# Tuning a nanobody against a Kazal domain protein

The target is a Kazal domain protein from a Flavobacteriaceae bacterium: MLVSPALLMGCTANKVIEDPCLGPAKNTPCTKEYRPVCGCDNKTYSNDCTAAAAGVKSWSPGACDEE

The starting nanobody, numbered sequentially along its chain: QVQLVESGGGLVQAGGSLRLSCAVSGRTRGIYLMGWFRQAPGKEREFVATIFWGTGTTLYADSVKGRFTISRDTAKNMVFLQMNSLKIEDTALYYCAVAPATGRYVEITVSTYRYWGQGTQVTVSS

Computed backbone of the complex, before any changes:
């Protein structure tokens, strides 16, 4: 059992959670057509099919914004 | 590239309520997490509440569960913190913060959030 990291630097409680945007990946065949979408995980996918195959639950049209 | 402006702070009696607002401007398609943190004098900045922008999923610090509610308006690029049943211990400078995308697992800590507002003061009196 690990020593609590909260005692070391006064940083985070060990609050790590799985991104609720992501479900299980699927083996969906997709076209290679490039019509990008920005997933709720803030990643650009080549098209809606590829986002869905990666397990992304929702997206918007167009590539994600650059930082 | 993203600017955050908090509002809604003030002086309130213990047991009272306040509603904080945070408006986000700039390149807002990169919003992944929005959250509220607070810092009392002499203490480290601590997590209060956060919301996943895409899914609306919320997470709260144990000290505020059942009293505070985070919500969002995606059309206006705003996040809100409804604070009920306020306690003297809630006195702090409250910061709105934004994080860009991460991987499948997310750590909820100060270093995860890239852009920060100047803060709005909440003072709870007895």
């Amino acid at each position: 059992m690990l020593v609590s990291p909260a005692l070391l630097m006064g940083c985070t409680a060990n609050k790590v959670i799985e991104d609720p945007c992501l479900g299980p990946a699927k083996n969906t065949p997709c076209t290679k057509e490039y019509r990008p979408v920005c997933g709720c995980d803030n990643k650009t996918y080549s098209n809606d099919c590829t986002a869905a195959a990666a397990g992304v639950k929702s997206w918007s049209p167009g590539a994600c914004d650059e930082e | 590239q993203v600017q955050l402006v908090e509002s809604g702070g003030g002086l309130v009696q213990a047991g009272g309520s306040l509603r904080l607002s945070c408006a986000v401007s700039g390149r807002t398609r990169g919003i992944y997490l929005m959250g509220w943190f607070r810092q009392a004098p002499g203490k480290e900045r601590e997590f209060v509440a956060t919301i996943f922008w895409g899914t609306g999923t919320t997470l709260y610090a144990d000290s505020v569960k059942g009293r505070f509610t985070i919500s969002r308006d995606t059309a206006k690029n705003m996040v809100f913190l409804q604070m009920n049943s306020l306690k003297i211990e809630d006195t702090a400078l409250y910061y709105c913060a934004v994080a860009p995308a991460t991987g499948r697992y997310v750590e909820i800590t100060v270093s995860t959030y890239r852009y920060w507002g100047q803060g709005t003061q909440v003072t709870v009196s007895s």

Every structure and binding outcome here is a computed prediction, not a measurement.

## 1. T57V and T102S

The binder's T57, in CDR2, rests on the target's P20, while T102, in CDR3, grazes the target's D41. Are T57V and T102S expected to increase affinity?

Yes, an increase is expected, and this variant becomes the parent, the design that further mutations build on. V57 stays against P20, and S102 has no steady contact. Valine trades threonine's hydroxyl for a methyl, which plausibly suits the nonpolar proline ring, though either mutation could be responsible.

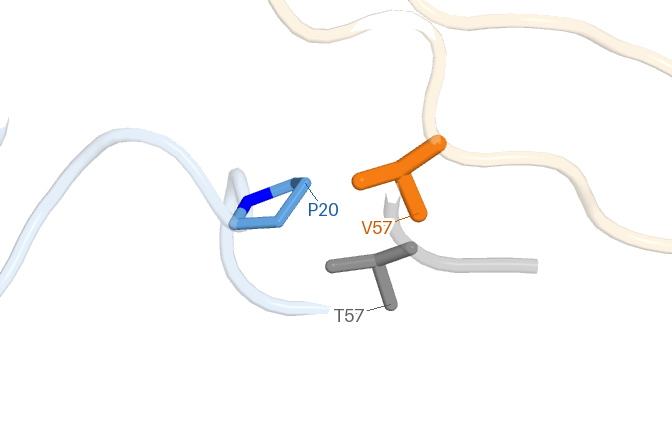
T57V beside the target's P20, with the old side chain gray, the new one orange and target residues blue. In every panel, a dashed line is a polar contact in that particular model; only those that persist from model to model count as bonds in the text.

## 2. R29I and I31V

In CDR1, R29 lies against the target's E67 and hydrogen-bonds to its backbone, while I31's backbone bonds to the target's N42. Would R29I and I31V disrupt binding?

No, predicted binding is greatly enhanced, making this the new parent. I29 still touches E67, and V31 only brushes N42. Elsewhere, the binder's G30 gains a backbone hydrogen bond with the target's E66, and the binder's P100 bonds to N42 and meets E67. The smaller pair may let the target's tail settle against the loops.

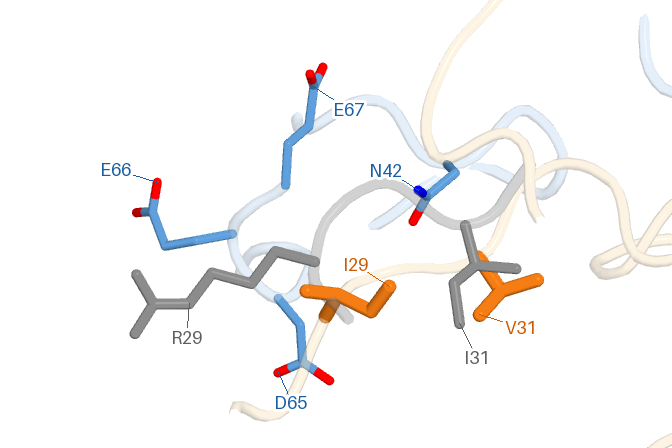
R29I and I31V with the target's N42, D65, E66 and E67.

## 3. I29F and S102Y

I29 contacts the target's E67, and S102 now skims its K43. Do I29F and S102Y make the association less stable?

Yes, it is predicted to be far less stable, with no reliable binding arrangement. Either aromatic ring could be too bulky for its site.

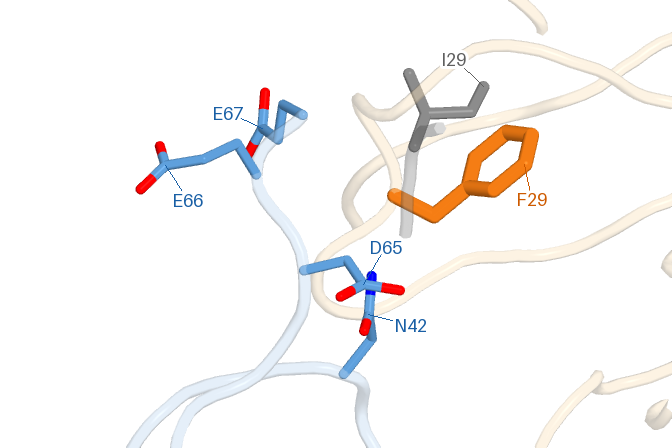
I29F near the target's N42 and D65 to E67, with the variant overlaid on the parent's pose.

## 4. G30N and V57L

G30 shares a backbone hydrogen bond with the target's E66, and V57 sits on its P20. Do G30N and V57L make the nanobody bind better?

No, predicted binding is much worse. L57 still reaches P20, but the pose shifts and N30 has no steady partner. Despite new contacts elsewhere, the binder's R27 and I29 both let go of the target's E67. Glycine may allow a loop shape that asparagine disfavors, although the longer leucine could also contribute.

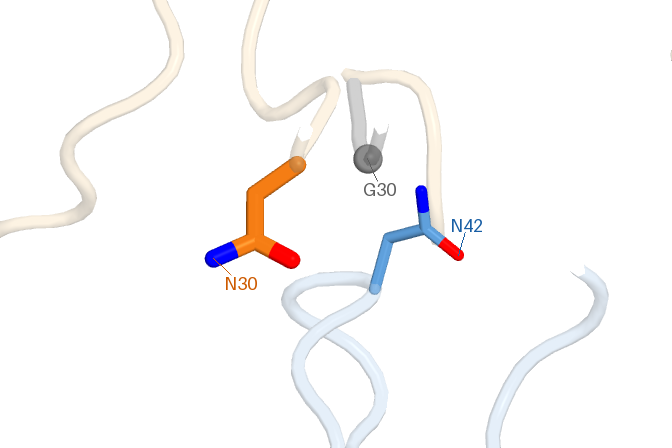
G30N near the target's N42, with the parent overlaid on the new pose.

## 5. R104H

R104, in CDR3, forms a salt bridge with the target's E18, leans on L22, and hydrogen-bonds to the backbones of D19, G23 and A54. Which binds more strongly, R104H or the parent?

The parent, by a wide predicted margin; the variant cannot be placed with confidence. Histidine is shorter and mostly neutral, so it probably cannot replace arginine's reach, charge and hydrogen bonds.

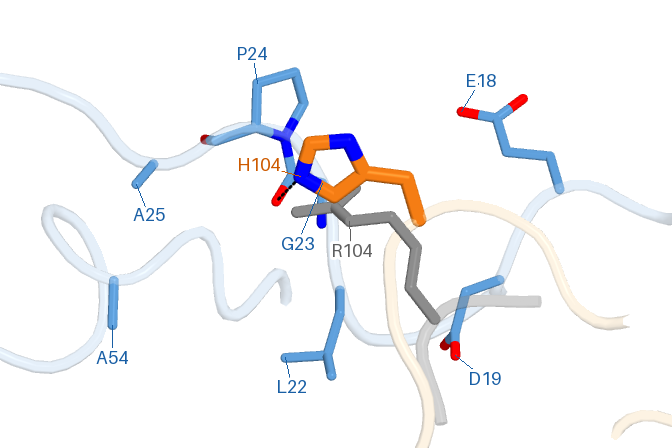
R104H among the target's E18, D19, L22, G23 and A54.

## 6. R27N and Y105V

R27 hydrogen-bonds to the backbone of the target's E67, and Y105 lies against its E18. Are R27N and Y105V bad news for binding?

Yes, very bad news in the prediction, which yields no dependable pose. Both side chains shrink and may fall short of their partners, and a positive charge near the acidic tail disappears.

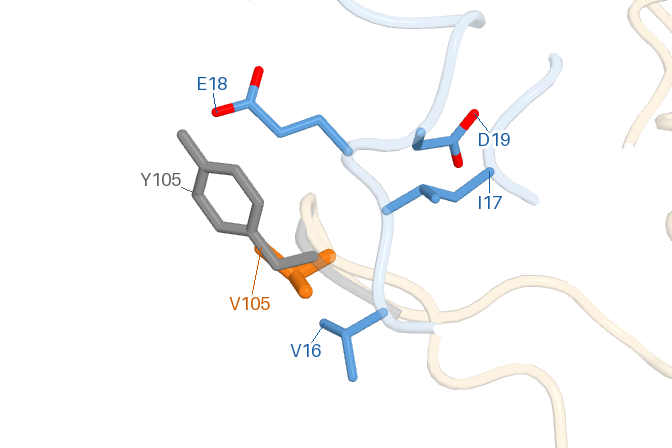
Y105V alongside the target's V16 to D19.

## 7. A101R and V106K

A101 makes glancing contact with the target's E67, while V106 pairs backbone to backbone with its I17. Should we expect A101R and V106K to raise affinity?

No, a large decrease is expected, and the docking becomes uncertain. Arginine might crowd position 101, or lysine might suit the pairing strand less well than valine.

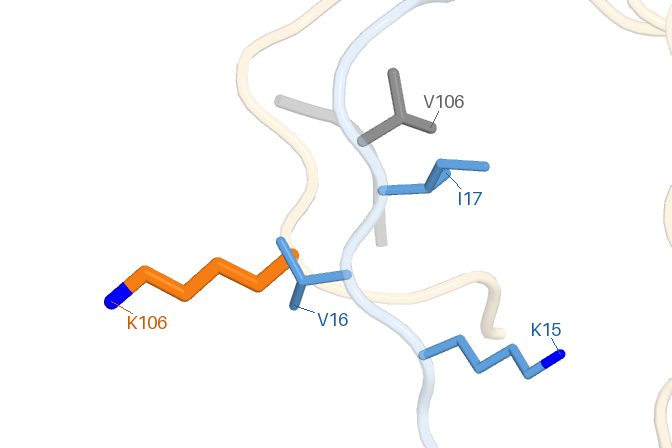
V106K by the target's K15, V16 and I17, with the variant overlaid on the parent's pose.

## 8. V31L and T55S

V31 lightly touches the target's N42, and T55, in CDR2, nestles against its C21 and C40. Would V31L and T55S disrupt binding?

Yes, predicted binding is severely disrupted, leaving no trustworthy pose. Serine lacks a methyl that may cover the cysteines, while leucine could distort CDR1.

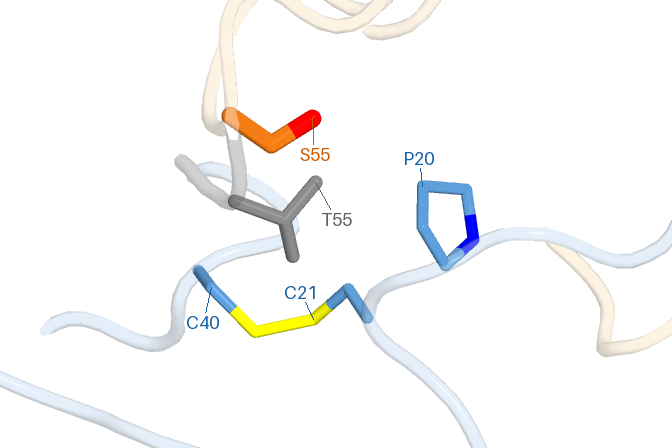
T55S facing the target's P20, C21 and C40.

## 9. F52D and R114P

F52, in CDR2, covers the target's I17, D19 and P20, while R114, in CDR3, forms a salt bridge with its E67. Do F52D and R114P destabilize the complex?

Yes, predicted stability drops sharply, and no convincing arrangement emerges. Aspartate would replace a nonpolar ring with a negative charge beside D19, and proline cannot keep the salt bridge. Either might be enough.

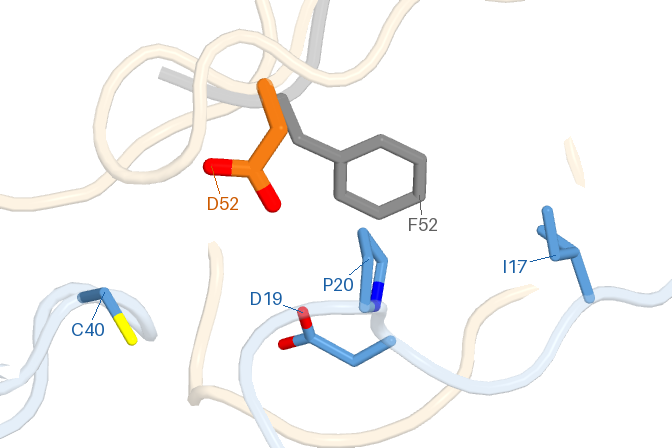
F52D near the target's I17, D19 and P20, with the variant overlaid on the parent's pose.

## 10. Y32F

Y32, in CDR1, hydrogen-bonds to the target's D19 and presses against D19, D41 and N42. Does Y32F improve binding?

Yes, predicted binding goes up, and this variant takes over as parent. F32 keeps contact with D19 and D41 without the hydrogen bond. The binder's V106 now touches the target's I17, while I29 releases the target's E67. The hydroxyl seems dispensable, perhaps because its bond does not repay the cost of shedding water.

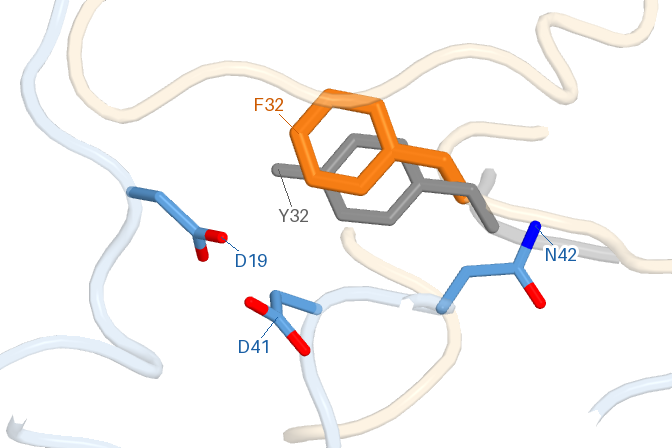
Y32F with the target's D19, D41 and N42.

## 11. F52L

F52 spans the target's I17, D19 and P20. Between F52L and the parent, which binds more strongly?

The parent is predicted to be far stronger, and the variant's placement is unreliable. Leucine is still hydrophobic, so this patch probably also needs the ring's broad, flat shape.

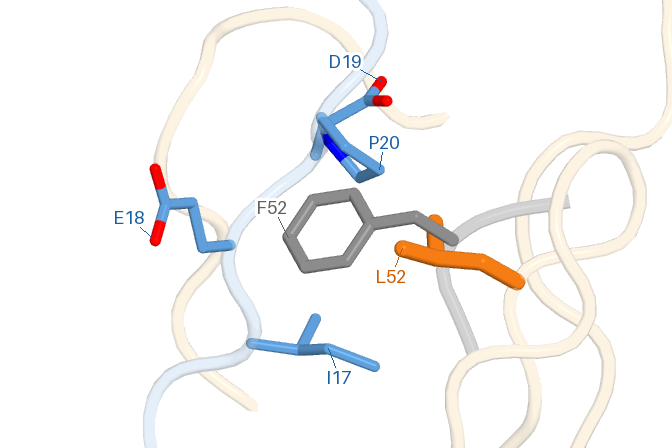
F52L over the target's I17 to P20.

## 12. P100M and A101V

P100 touches the target's E67 and hydrogen-bonds through its backbone to N42, while A101 just reaches E67. Do P100M and A101V spell trouble for binding?

Yes, serious trouble is predicted, with no credible pose. Losing proline may loosen CDR3, and valine may crowd its surroundings.

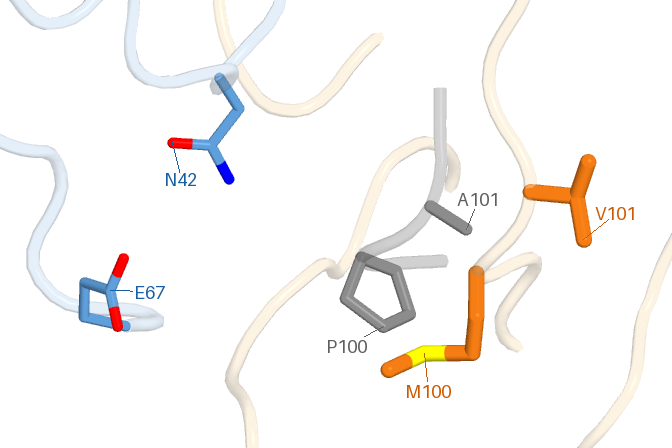
P100M and A101V near the target's N42 and E67.

## 13. F52D and A101S

F52 rests on the target's I17, D19 and P20, and A101 grazes its E67. Are F52D and A101S expected to strengthen binding?

No, a steep decline is expected, with the nanobody's position unresolved. Given the F52L result, losing the ring is the likelier cause, though serine is not tested alone.

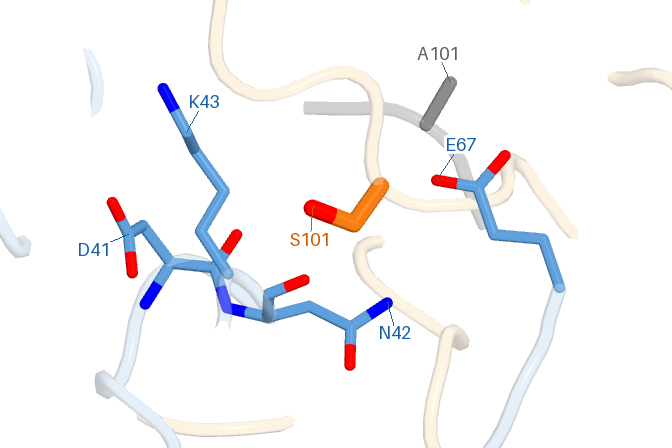
A101S near the target's D41, N42, K43 and E67, with the variant overlaid on the parent's pose.

## 14. V57T

V57 contacts the target's P20. Would V57T, which restores the starting residue, disrupt binding?

Yes, predicted binding suffers badly. T57 still meets P20, but the binder's R27 loses its bond to the target's E67, and F32 parts from the target's D41. This isolates a preference for valine over threonine, probably for its nonpolar surface, though local contacts do not explain the distant losses.

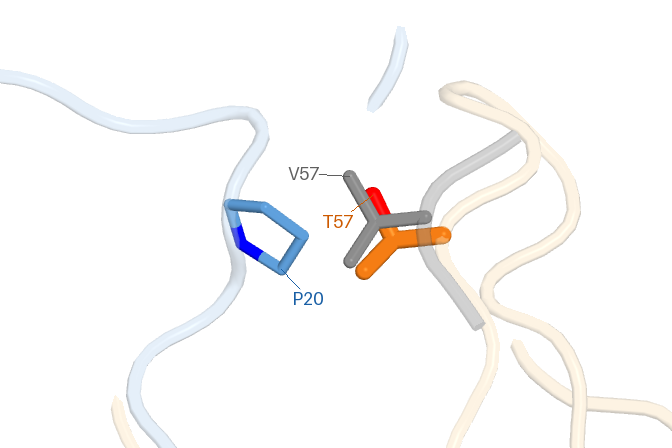
V57T against the target's P20.

## 15. F52Y and I108G

F52 lies across the target's I17, D19 and P20, and I108, in CDR3, pairs with the backbone of its K15. Do F52Y and I108G make the association less stable?

Yes, the modelled association is much weaker and has no well-defined geometry. The added hydroxyl may not fit, or glycine may leave the pairing strand too flexible.

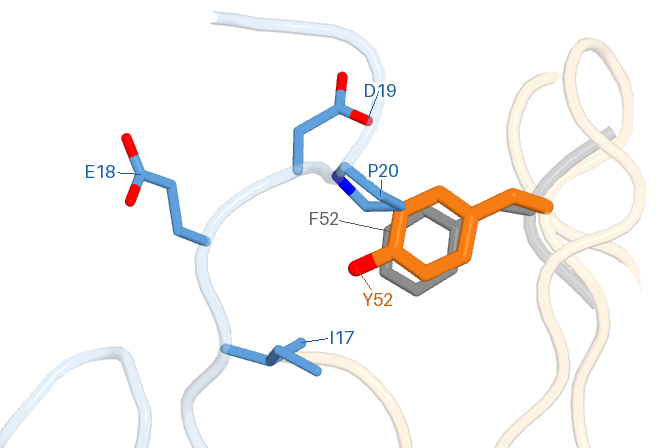
F52Y by the target's I17 to P20, with the variant overlaid on the parent's pose.

## 16. I108R

I108 holds the target's K15 through a backbone hydrogen bond. Does I108R help the nanobody bind?

No, predicted binding is far worse, and the pose is in doubt. Arginine could make the same backbone bond, so the side chain evidently matters. Isoleucine may steady the strand, whereas arginine brings a like charge near K15.

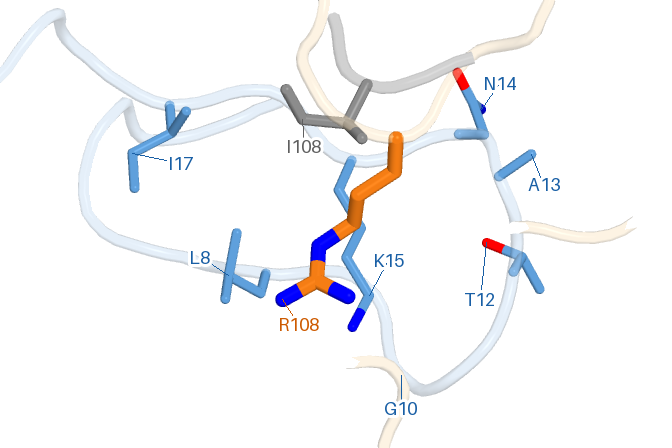
I108R near the target's N14, K15 and I17, with the variant overlaid on the parent's pose.

## 17. T55S and G103R

T55 sits against the target's C21 and C40, and G103, in CDR3, skims its D19. How does a variant with T55S and G103R rank against the parent?

The parent comes out far ahead in predicted binding. S55 only brushes the target's P20 and cysteines, and R103 still just grazes D19, forming no salt bridge. The binder's F52 and L59 lose the target's I17, and F32 loses its D41. Both T55S variants fare poorly, hinting that the methyl matters, but neither isolates it.

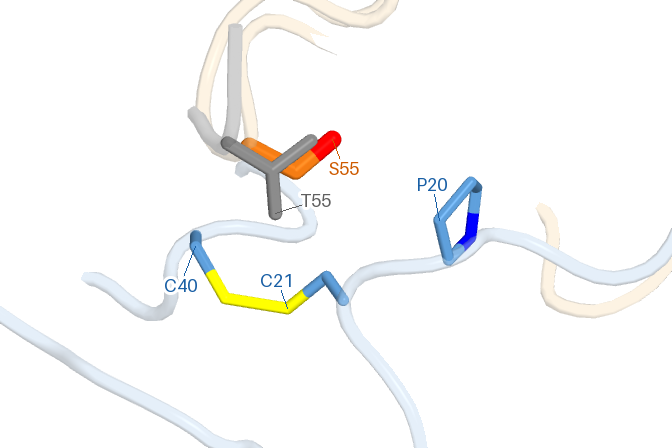
T55S beside the target's P20, C21 and C40.

## 18. F32L and L59D

F32 touches the target's D19 and D41, and L59, in CDR2, leans on its I17. Are F32L and L59D bad news for binding?

Yes, a heavy loss is predicted. D59 forms a salt bridge with the target's K15, but L32 hardly reaches D19. CDR1 rearranges its contacts, losing its hydrogen bonds to the target's E66 and E67. The new charge pair apparently cannot make up for these losses.

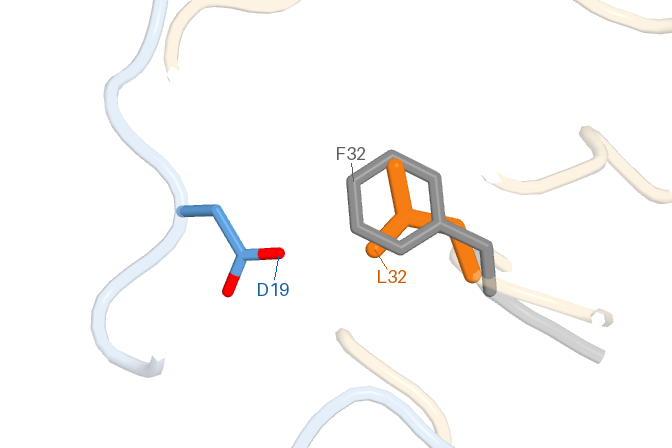
F32L near the target's D19, with the parent overlaid on the new pose.

## 19. G54L

G54, in CDR2, only just touches the target's C40. Is G54L expected to increase affinity?

No, a large decrease is expected. L54 does contact the target's C40 and N42, but the binder's G30 loses its bond to the target's E66, and V106 loses side-chain contact with the target's I17. The added bulk may nudge the partners out of alignment.

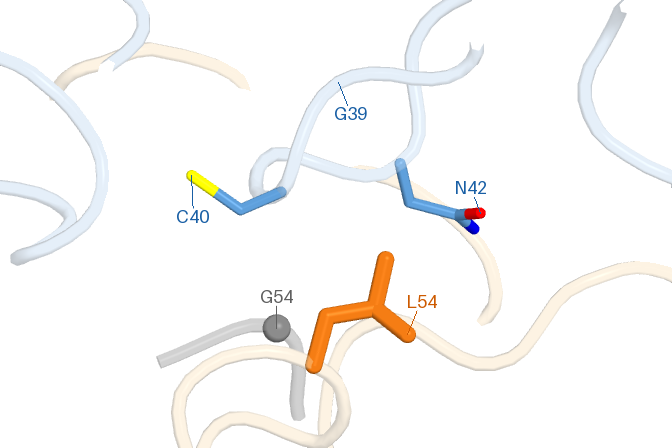
G54L with the target's G39, C40 and N42.

## What this target wants

The best design is variant 10, carrying R29I, I31V, Y32F, T57V and T102S. It has a confidently modelled interface and is predicted to bind far better than the starting nanobody.

Its sequence is: QVQLVESGGGLVQAGGSLRLSCAVSGRTIGVFLMGWFRQAPGKEREFVATIFWGTGVTLYADSVKGRFTISRDTAKNMVFLQMNSLKIEDTALYYCAVAPASGRYVEITVSTYRYWGQGTQVTVSS

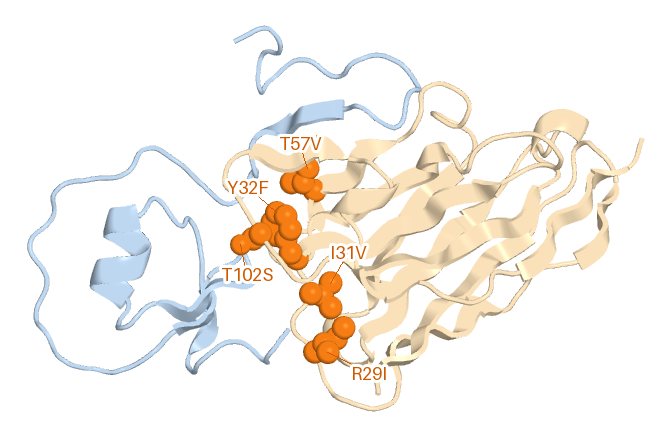
The final complex, with the target pale blue, the binder pale orange and the side chains changed from the start as orange spheres.

The predictions favor a CDR3 that pairs with the target's backbone at K15, I17 and D19, through the binder's I108, V106 and R104. Position 104 wants a long, positive side chain for the target's E18, and 108 prefers isoleucine to arginine.

Around the target's I17, D19 and P20, they favor nonpolar shapes: phenylalanine at binder positions 32 and 52, and valine at 57. The binder's T55 and L59 also look worth keeping, though they are only changed alongside other residues. The target's acidic tail is held by the binder's R27, T28, G30, P100 and R114, an arrangement that seems to benefit from I29 and V31 together.

The predictions argue against bulk at binder position 54, giving up the ring at 52, and hydroxyls at 32 or 57. Less certainly, they discourage enlarging positions 30 and 101 to 103. An added contact or salt bridge is not favored when it costs the existing fit.